# Editing a nanobody against a Morganella morganii DUF4431 domain-containing protein

The target is a DUF4431 domain-containing protein from Morganella morganii.

Target sequence: MTLTGTLKRVVFPGPPNYESVEEGDEPEPYWVLFTKAPLTCIKDSPDWGSNDQFQLIVRGDFYSKNQHYLNQQVSVTGEMFYAETGHHHTPVLIDVTAIKGVKVISPSDNH

Starting nanobody, numbered sequentially along the chain: EVQLVESGGGLVQPGGSLRLSCTASGMLSNIILTGWYRQAPGNQRELAATINSYGRTKYADSVKGRFTISRDKNTVYLQMNSLKPEDTAVYYCHLIDQIPSGILFEYWGQGTQVTVSS

Predicted complex (target, then binder):
Amino acid sequence: MTLTGTLKRVVFPGPPNYESVEEGDEPEPYWVLFTKAPLTCIKDSPDWGSNDQFQLIVRGDFYSKNQHYLNQQVSVTGEMFYAETGHHHTPVLIDVTAIKGVKVISPSDNH
Amino acid sequence: EVQLVESGGGLVQPGGSLRLSCTASGMLSNIILTGWYRQAPGNQRELAATINSYGRTKYADSVKGRFTISRDKNTVYLQMNSLKPEDTAVYYCHLIDQIPSGILFEYWGQGTQVTVSS
Repeated sequence: MTLTGTLKRVVFPGPPNYESVEEGDEPEPYWVLFTKAPLTCIKDSPDWGSNDQFQLIVRGDFYSKNQHYLNQQVSVTGEMFYAETGHHHTPVLIDVTAIKGVKVISPSDNH
Repeated sequence: EVQLVESGGGLVQPGGSLRLSCTASGMLSNIILTGWYRQAPGNQRELAATINSYGRTKYADSVKGRFTISRDKNTVYLQMNSLKPEDTAVYYCHLIDQIPSGILFEYWGQGTQVTVSS
């Protein structure tokens, strides 16, 4: 599954209570792909069609190698799945296998 | 894009004072937490002081009674009194913004050097 959008570093509440960074819980940063619109082409998965934010699951040195993609339009390839743990902060996530940049050209869907 | 600009660092003698300021520019919605971290050579970055949107403050034990954090809109200040050589570090401004959808974004400044030396 390949998704295109803007890659952002987002903070979520972490230990000990997973409730509020303002009240003292540790900030937990994850990378999240923001698509321009909710996915409309995912058949038999309405939750994916209603989601425009996808937390990335990554391995190894992915963050250190790919810092230059933050705040950029990117194409992310991987396997999508539903949230399973308290560390999953979006309803649908992507288990990343590849990432590449997307060059900004005149939008093809510009009305 | 949000940018944090620190100022007020420099060289000072032990017992002296400095006032750091950090101004956030760009599109911010609701700064829920902001403050200062510091990193001395060879050490990990550590919390010095934070202030939340209700005005509640937290301080590292090593700076309590000597440092005072305050905030005025998009500017956060750190008043550092009775400075010691162990306060020598790069001080980083830190900010967490909550947009209307509830999403949190964090931002870091580039850092300002504070050197306490006789």

All structures and binding outcomes here are computed predictions, with no measurements behind them.

## E106D

Problem: How does E106D, in the binder's CDR3, affect recognition of the target?

Solution: Predicted recognition improves greatly. E106 only rests against target V11, whereas D106 keeps that contact and forms a salt bridge with R9 on the same target strand. Aspartate carries the same charge on a side chain one carbon shorter, so the gain probably reflects a better fit beside R9. This mutant becomes the baseline.

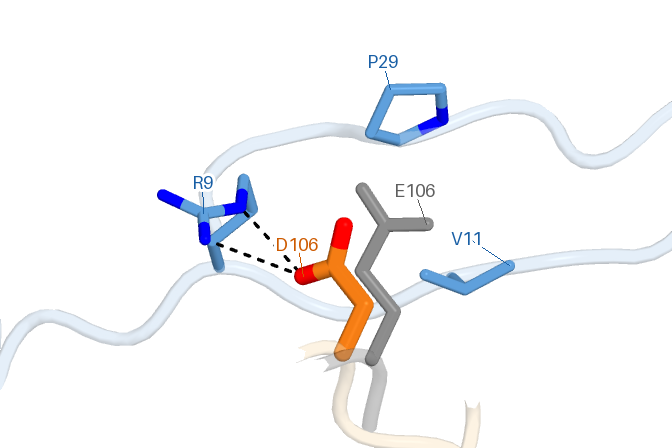
E106D beside target R9, V11 and P29, with the old side chain gray, the new one orange and target residues blue. These views use one predicted model apiece and draw its polar contacts as dashes; a bond that most other predictions lack is treated as absent in the text.

## T34S/I103L

Problem: Does T34S/I103L, in CDR1 and CDR3, compromise recognition of the target?

Solution: No, predicted recognition is essentially unaffected. Binder position 34 has no lasting contact with either side chain. I103 lies against target V10 and F34, while L103 keeps only F34. The pair of conservative edits seems tolerated, but neither is carried forward.

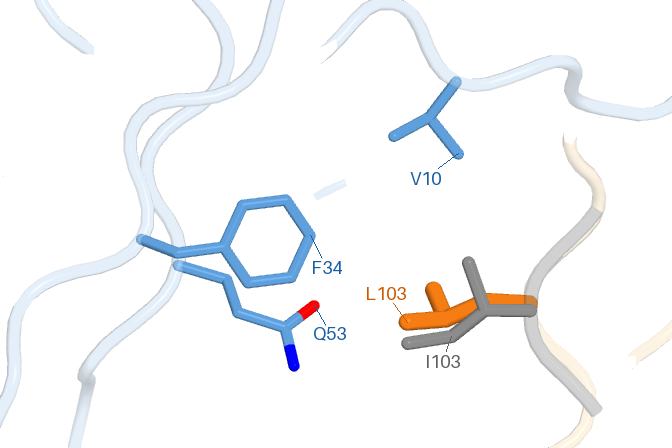
I103L with target V10, F34 and Q53.

## N52R/R56T

Problem: Would the CDR2 mutant N52R/R56T bind more weakly than the baseline, or more strongly?

Solution: Far more weakly, by prediction. In the baseline, N52 lies against target E22 and hydrogen-bonds to its backbone, while R56 grazes target E23. The mutant cannot be placed reliably on the target. A long arginine may spoil the short hydrogen bond, and threonine removes a positive charge near an acidic helix, but the two effects cannot be separated. The baseline stays.

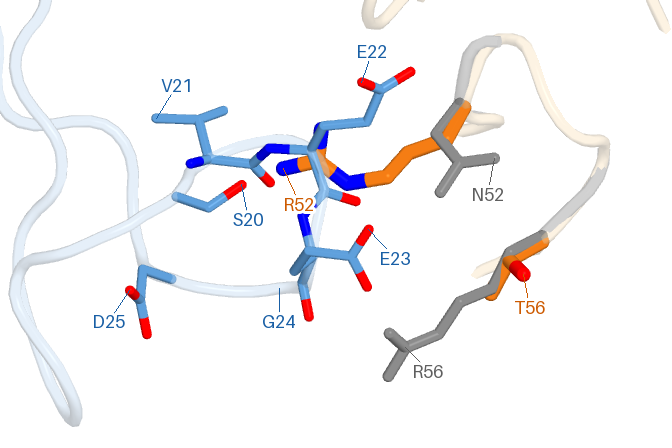
N52R/R56T laid onto the baseline pose, near target V21, E22 and E23.

## S29Y

Problem: What does S29Y, in CDR1, do to recognition of the target?

Solution: Predicted recognition improves. Neither the small serine nor the aromatic tyrosine touches the target steadily, so the contacts do not explain the gain. S29Y joins E106D in the baseline.

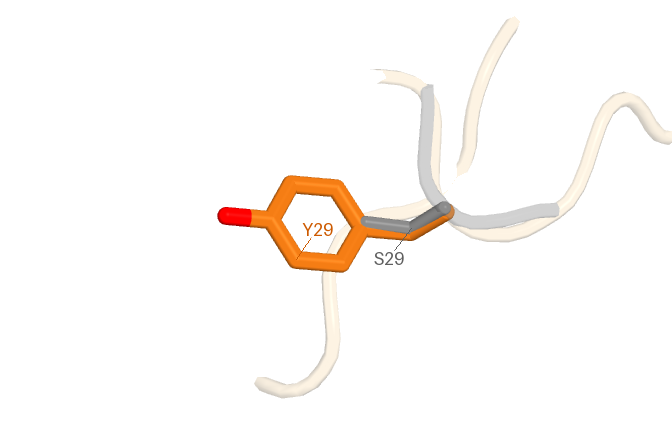
S29Y, with no target residue near enough to draw.

## I32N

Problem: Does I32N, in CDR1, impair recognition?

Solution: Yes, predicted recognition is badly impaired. I32 sits against E22 on the target helix, and with asparagine no dependable bound arrangement emerges. The carbon stem of glutamate offers a nonpolar surface, which a polar amide probably covers less well. I32 is retained.

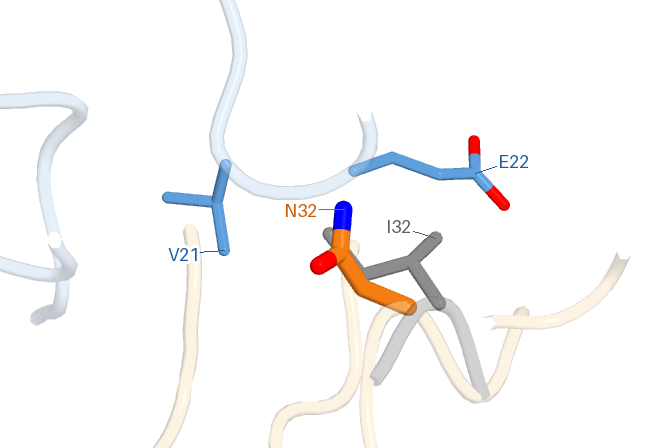
I32N overlaid on the baseline pose, beside target V21 and E22.

## F105W

Problem: Would F105W, in CDR3, weaken binding or strengthen it?

Solution: It is expected to weaken binding. F105 nestles against K8 and V10 on the target strand, whereas W105 only brushes R9 and V10. The phenyl ring appears to match this surface better than the larger indole does. The edit is dropped.

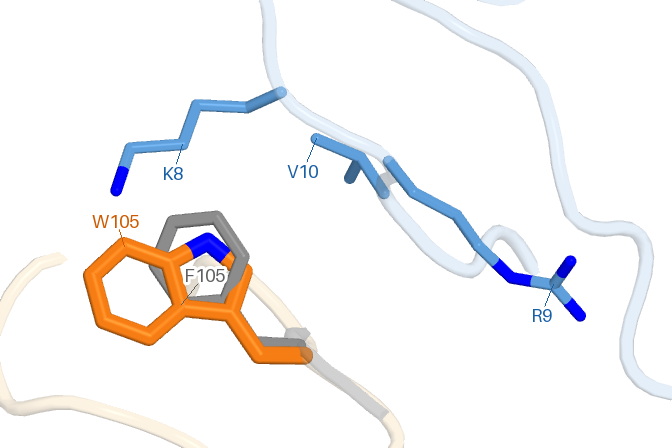
F105W with target K8, R9 and V10.

## D106E

Problem: How does D106E, which restores the starting CDR3 residue, affect recognition?

Solution: Predicted recognition suffers greatly. Both acids form a salt bridge with target R9 here and touch V11, but only D106 also packs against R9. The salt bridge alone therefore cannot explain the preference, and the shorter acid plausibly seats more snugly. D106 stays.

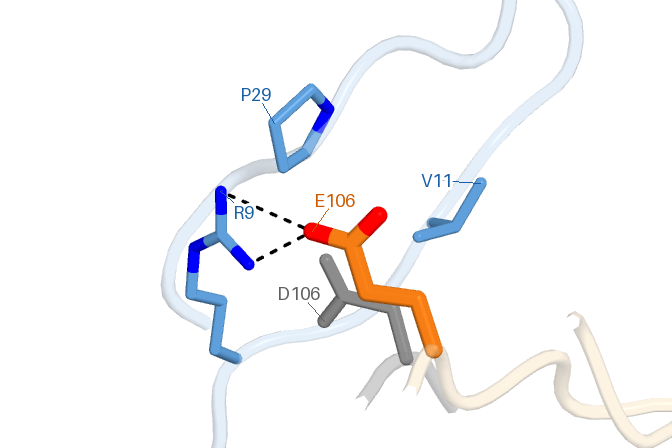
D106E with target R9, V11 and P29.

## L104A

Problem: Does L104A, in CDR3, compromise recognition?

Solution: Yes, severely, according to the prediction. L104 makes a backbone-to-backbone hydrogen bond with target V11 and packs against both V11 and V21, spanning strand and helix. The mutant has no trustworthy pose. Alanine retains the backbone groups, so the likely loss is nonpolar contact with the two valines. The baseline is unchanged.

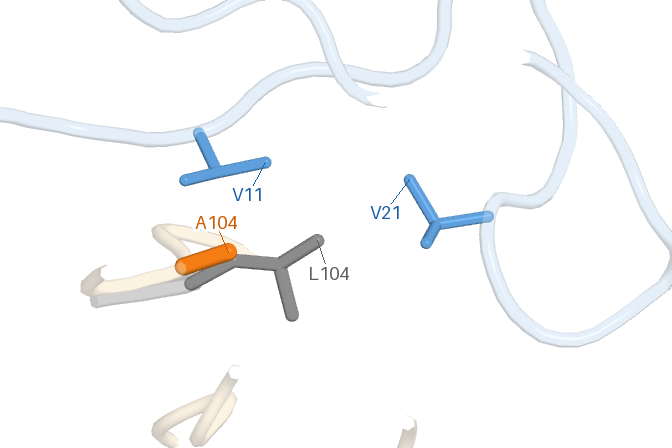
L104A placed on the baseline pose, with target V11 and V21.

## L104V

Problem: Would the L104V mutant bind less tightly than the baseline, or more?

Solution: Much less tightly, the prediction suggests. Leucine touches target V11 and V21, but the valine mutant finds no convincing position. Valine is shorter and branches next to the backbone, so hydrophobicity seems insufficient without leucine's reach and shape. L104 stays.

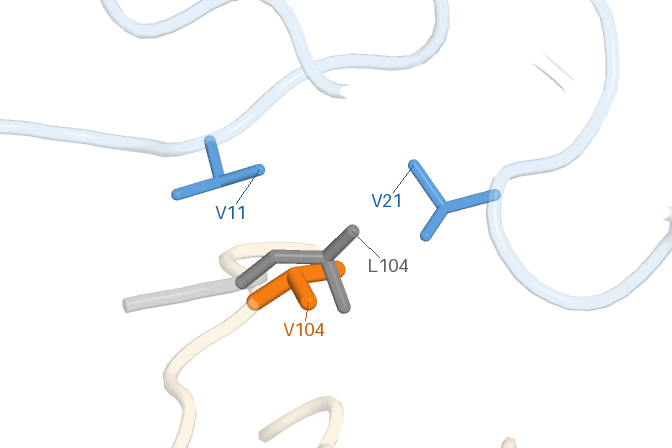
L104V beside target V11 and V21.

## Y54W/L104D

Problem: What effect does Y54W/L104D, in CDR2 and CDR3, have on recognition?

Solution: Predicted recognition falls sharply. In the baseline, Y54 leans on target E22 and L104 on target V11 and V21; the mutant's placement is uncertain. A charge against two valines is probably costly, as the other edits at 104 suggest, but the bulkier W54 may also contribute. Neither edit is kept.

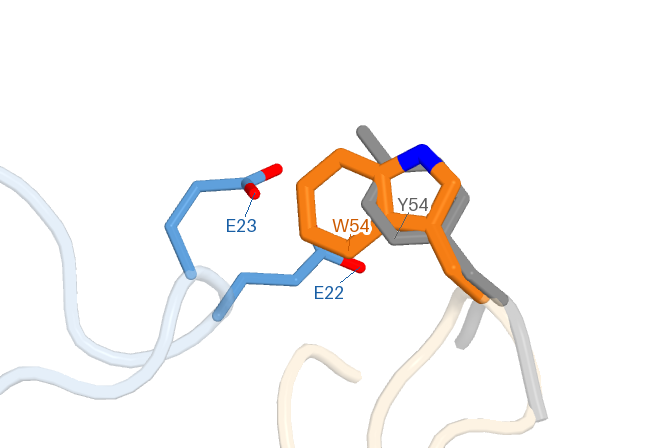
Y54W superimposed on the baseline pose, near target E22 and E23.

## L104I

Problem: Does L104I harm recognition of the target?

Solution: Yes, the predicted harm is large. Leucine's contacts with target V11 and V21 give way to a poorly defined complex. Isoleucine is the same size and similarly nonpolar, which points to the position of its branch as the difficulty. The baseline keeps leucine.

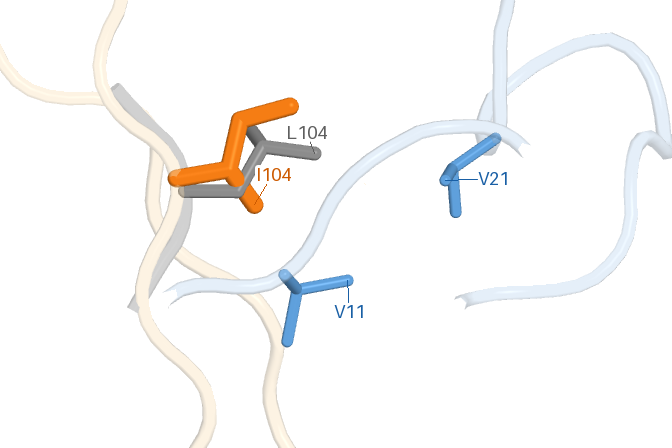
L104I with target V11 and V21.

## N30R/Y54K

Problem: Would N30R/Y54K, in CDR1 and CDR2, make binding weaker or stronger?

Solution: Stronger, by prediction. N30 has no steady contact, whereas R30 forms a salt bridge with target E22. K54 trades tyrosine's packing on E22 for a salt bridge with target E23, and binder N52 stops packing against E22 while keeping its hydrogen bond. Positive charges plausibly complement this acidic helix, though neither edit can be credited alone. Both enter the baseline.

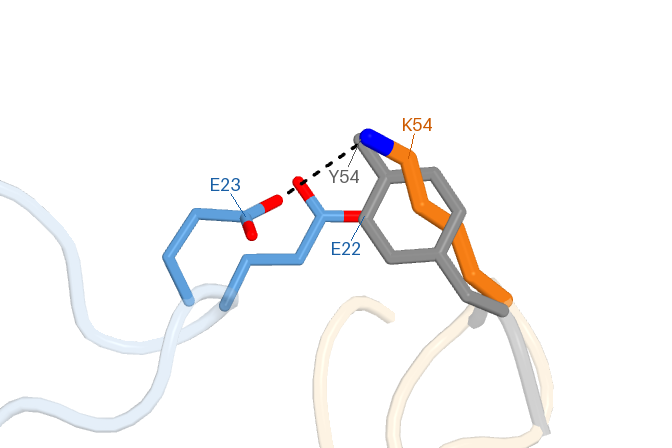
Y54K beside target E22 and E23.

## S53Y/L104K

Problem: How does recognition respond to S53Y/L104K, in CDR2 and CDR3?

Solution: It is predicted to suffer greatly. In the baseline, S53 hydrogen-bonds to target E22 and L104 covers target V11 and V21. No reliable pose emerges for the mutant. Tyrosine may crowd the helix, and lysine brings charge to a nonpolar patch, so either could be responsible. Both are discarded.

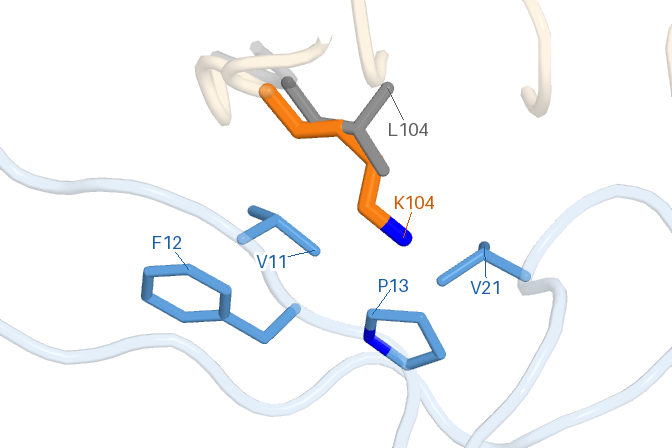
L104K laid onto the baseline pose, with target V11, F12, P13 and V21.

## D106R

Problem: Does D106R, in CDR3, compromise recognition?

Solution: Yes, predicted recognition is heavily compromised. D106 pairs with target R9 and touches V11, while the mutant cannot be positioned with confidence. Reversing the charge probably turns attraction to R9 into repulsion, and it adds length where a short side chain seems preferred. D106 remains.

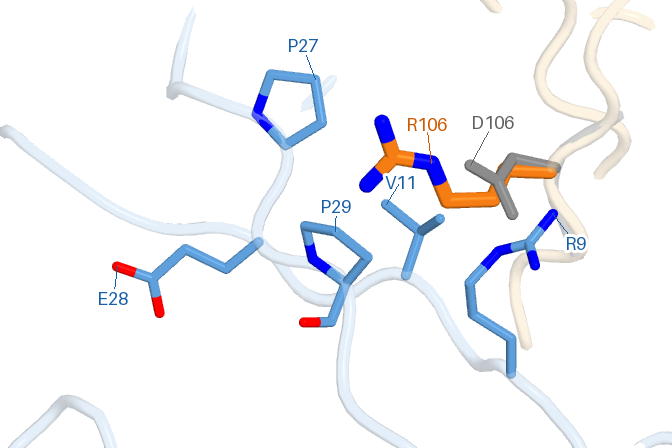
D106R overlaid on the baseline pose, near target R9, V11, P27, E28 and P29.

## I96L/D106Y

Problem: Would the CDR3 mutant I96L/D106Y bind more weakly or more strongly?

Solution: Much weaker binding is expected. The baseline sets I96 against target P27 and D106 against target R9 and V11; the mutant has no well-defined pose. Tyrosine cannot form the salt bridge, and leucine may fit the proline differently, but their shares of the loss are unknown. The baseline stands.

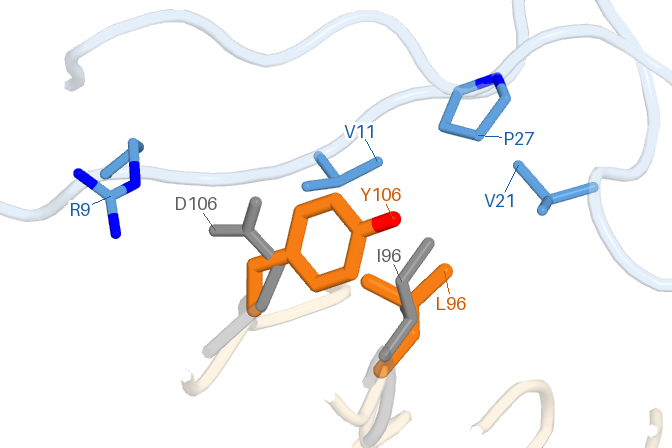
I96L/D106Y with target R9, V11, V21 and P27.

## S53R/F105L

Problem: What happens to recognition with S53R/F105L, in CDR2 and CDR3?

Solution: Predicted recognition worsens greatly. R53 replaces serine's hydrogen bond to target E22 with a salt bridge and packing, and binder N52 packs against E22 again. However, L105 only skims target R9 and V10, where F105 rests on K8 and V10. Losing the ring may outweigh the new contacts, although R53 could itself be unfavorable. Neither edit is carried forward.

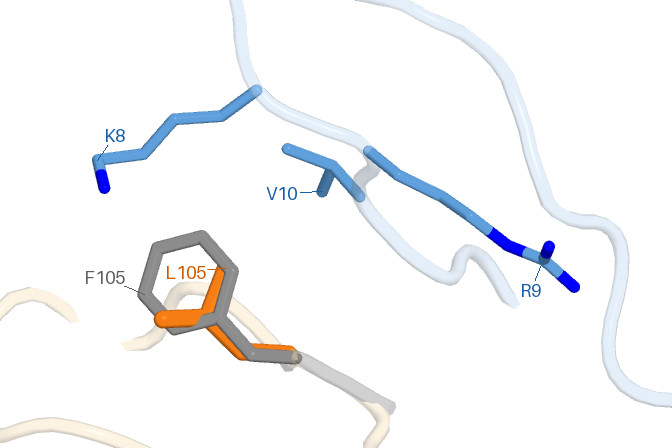
F105L beside target K8, R9 and V10.

## N52Q

Problem: Does N52Q, in CDR2, impair recognition?

Solution: Yes, the predicted loss is large. N52 hydrogen-bonds to the backbone of target E22, whereas Q52 makes only glancing contact with target V21 through G24. The amide is the same, so the extra carbon probably moves it out of bonding position. N52 stays.

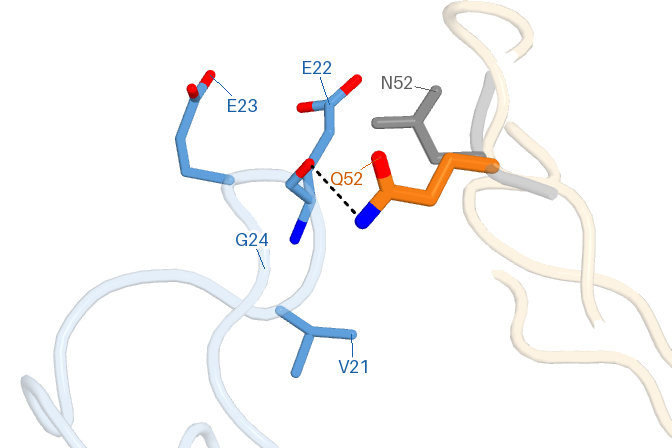
N52Q with target V21, E22, E23 and G24.

## I96W

Problem: Would the CDR3 mutant I96W bind less tightly than the baseline, or more?

Solution: Far less tightly, as modelled. I96 rests on target P27, and the tryptophan mutant has no credible placement. The large rigid indole is probably too bulky for this space. The edit is dropped.

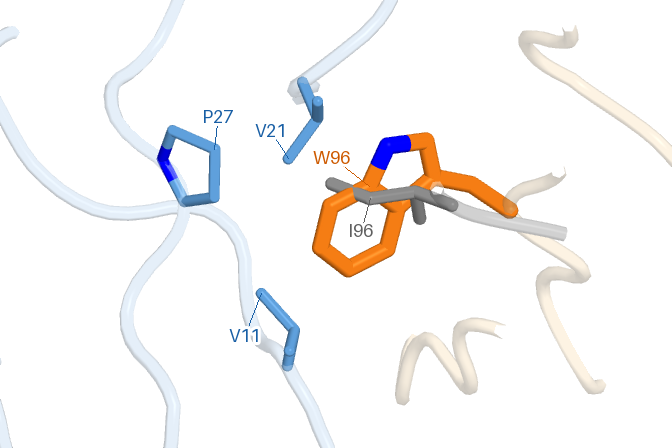
I96W near target V11, V21 and P27.

## The resulting design

The best design overall carries S29Y/N30R/Y54K/E106D. It is predicted to bind far better than the starting nanobody, and its interface is modelled with confidence.

Final sequence: EVQLVESGGGLVQPGGSLRLSCTASGMLYRIILTGWYRQAPGNQRELAATINSKGRTKYADSVKGRFTISRDKNTVYLQMNSLKPEDTAVYYCHLIDQIPSGILFDYWGQGTQVTVSS

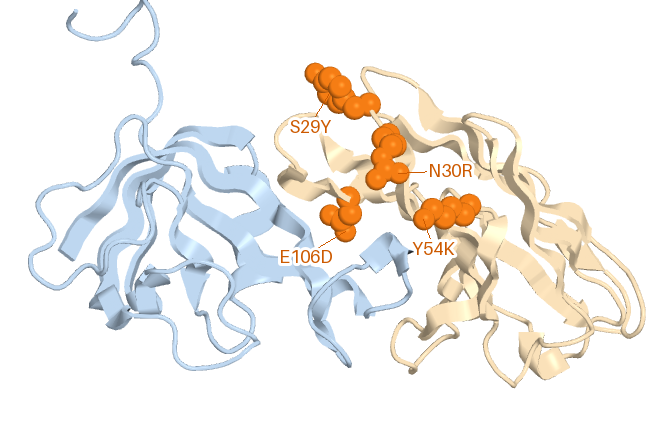
The final complex, with the target pale blue, the binder pale orange and the side chains that differ from the start as orange spheres.

## What this target wants from a binder

The predictions favor a closely fitted CDR3 along the target strand from K8 to V11. Binder position 104 needs leucine to span target V11 and V21, position 105 favors phenylalanine against K8 and V10, and position 106 favors the short acid aspartate beside R9. Binder I96 and I103 add nonpolar contact with target P27 and with V10 and F34, respectively.

Around the target's acidic helix, the predictions favor positive charge combined with short hydrogen-bonding groups. Binder R30, K54 and R56 pair with target E22 or E23, N52 and S53 hydrogen-bond to E22, and I32 and L33 supply nonpolar packing. Binder Y29 is also favored, for no reason visible in the contacts.

The predictions argue against shortening or rebranching binder L104, lengthening N52 or D106, reversing the charge at 106, making position 32 polar, or placing tryptophan at 96 or 105. At this interface, even an edit that preserves a side chain's chemistry can cost a great deal of predicted binding.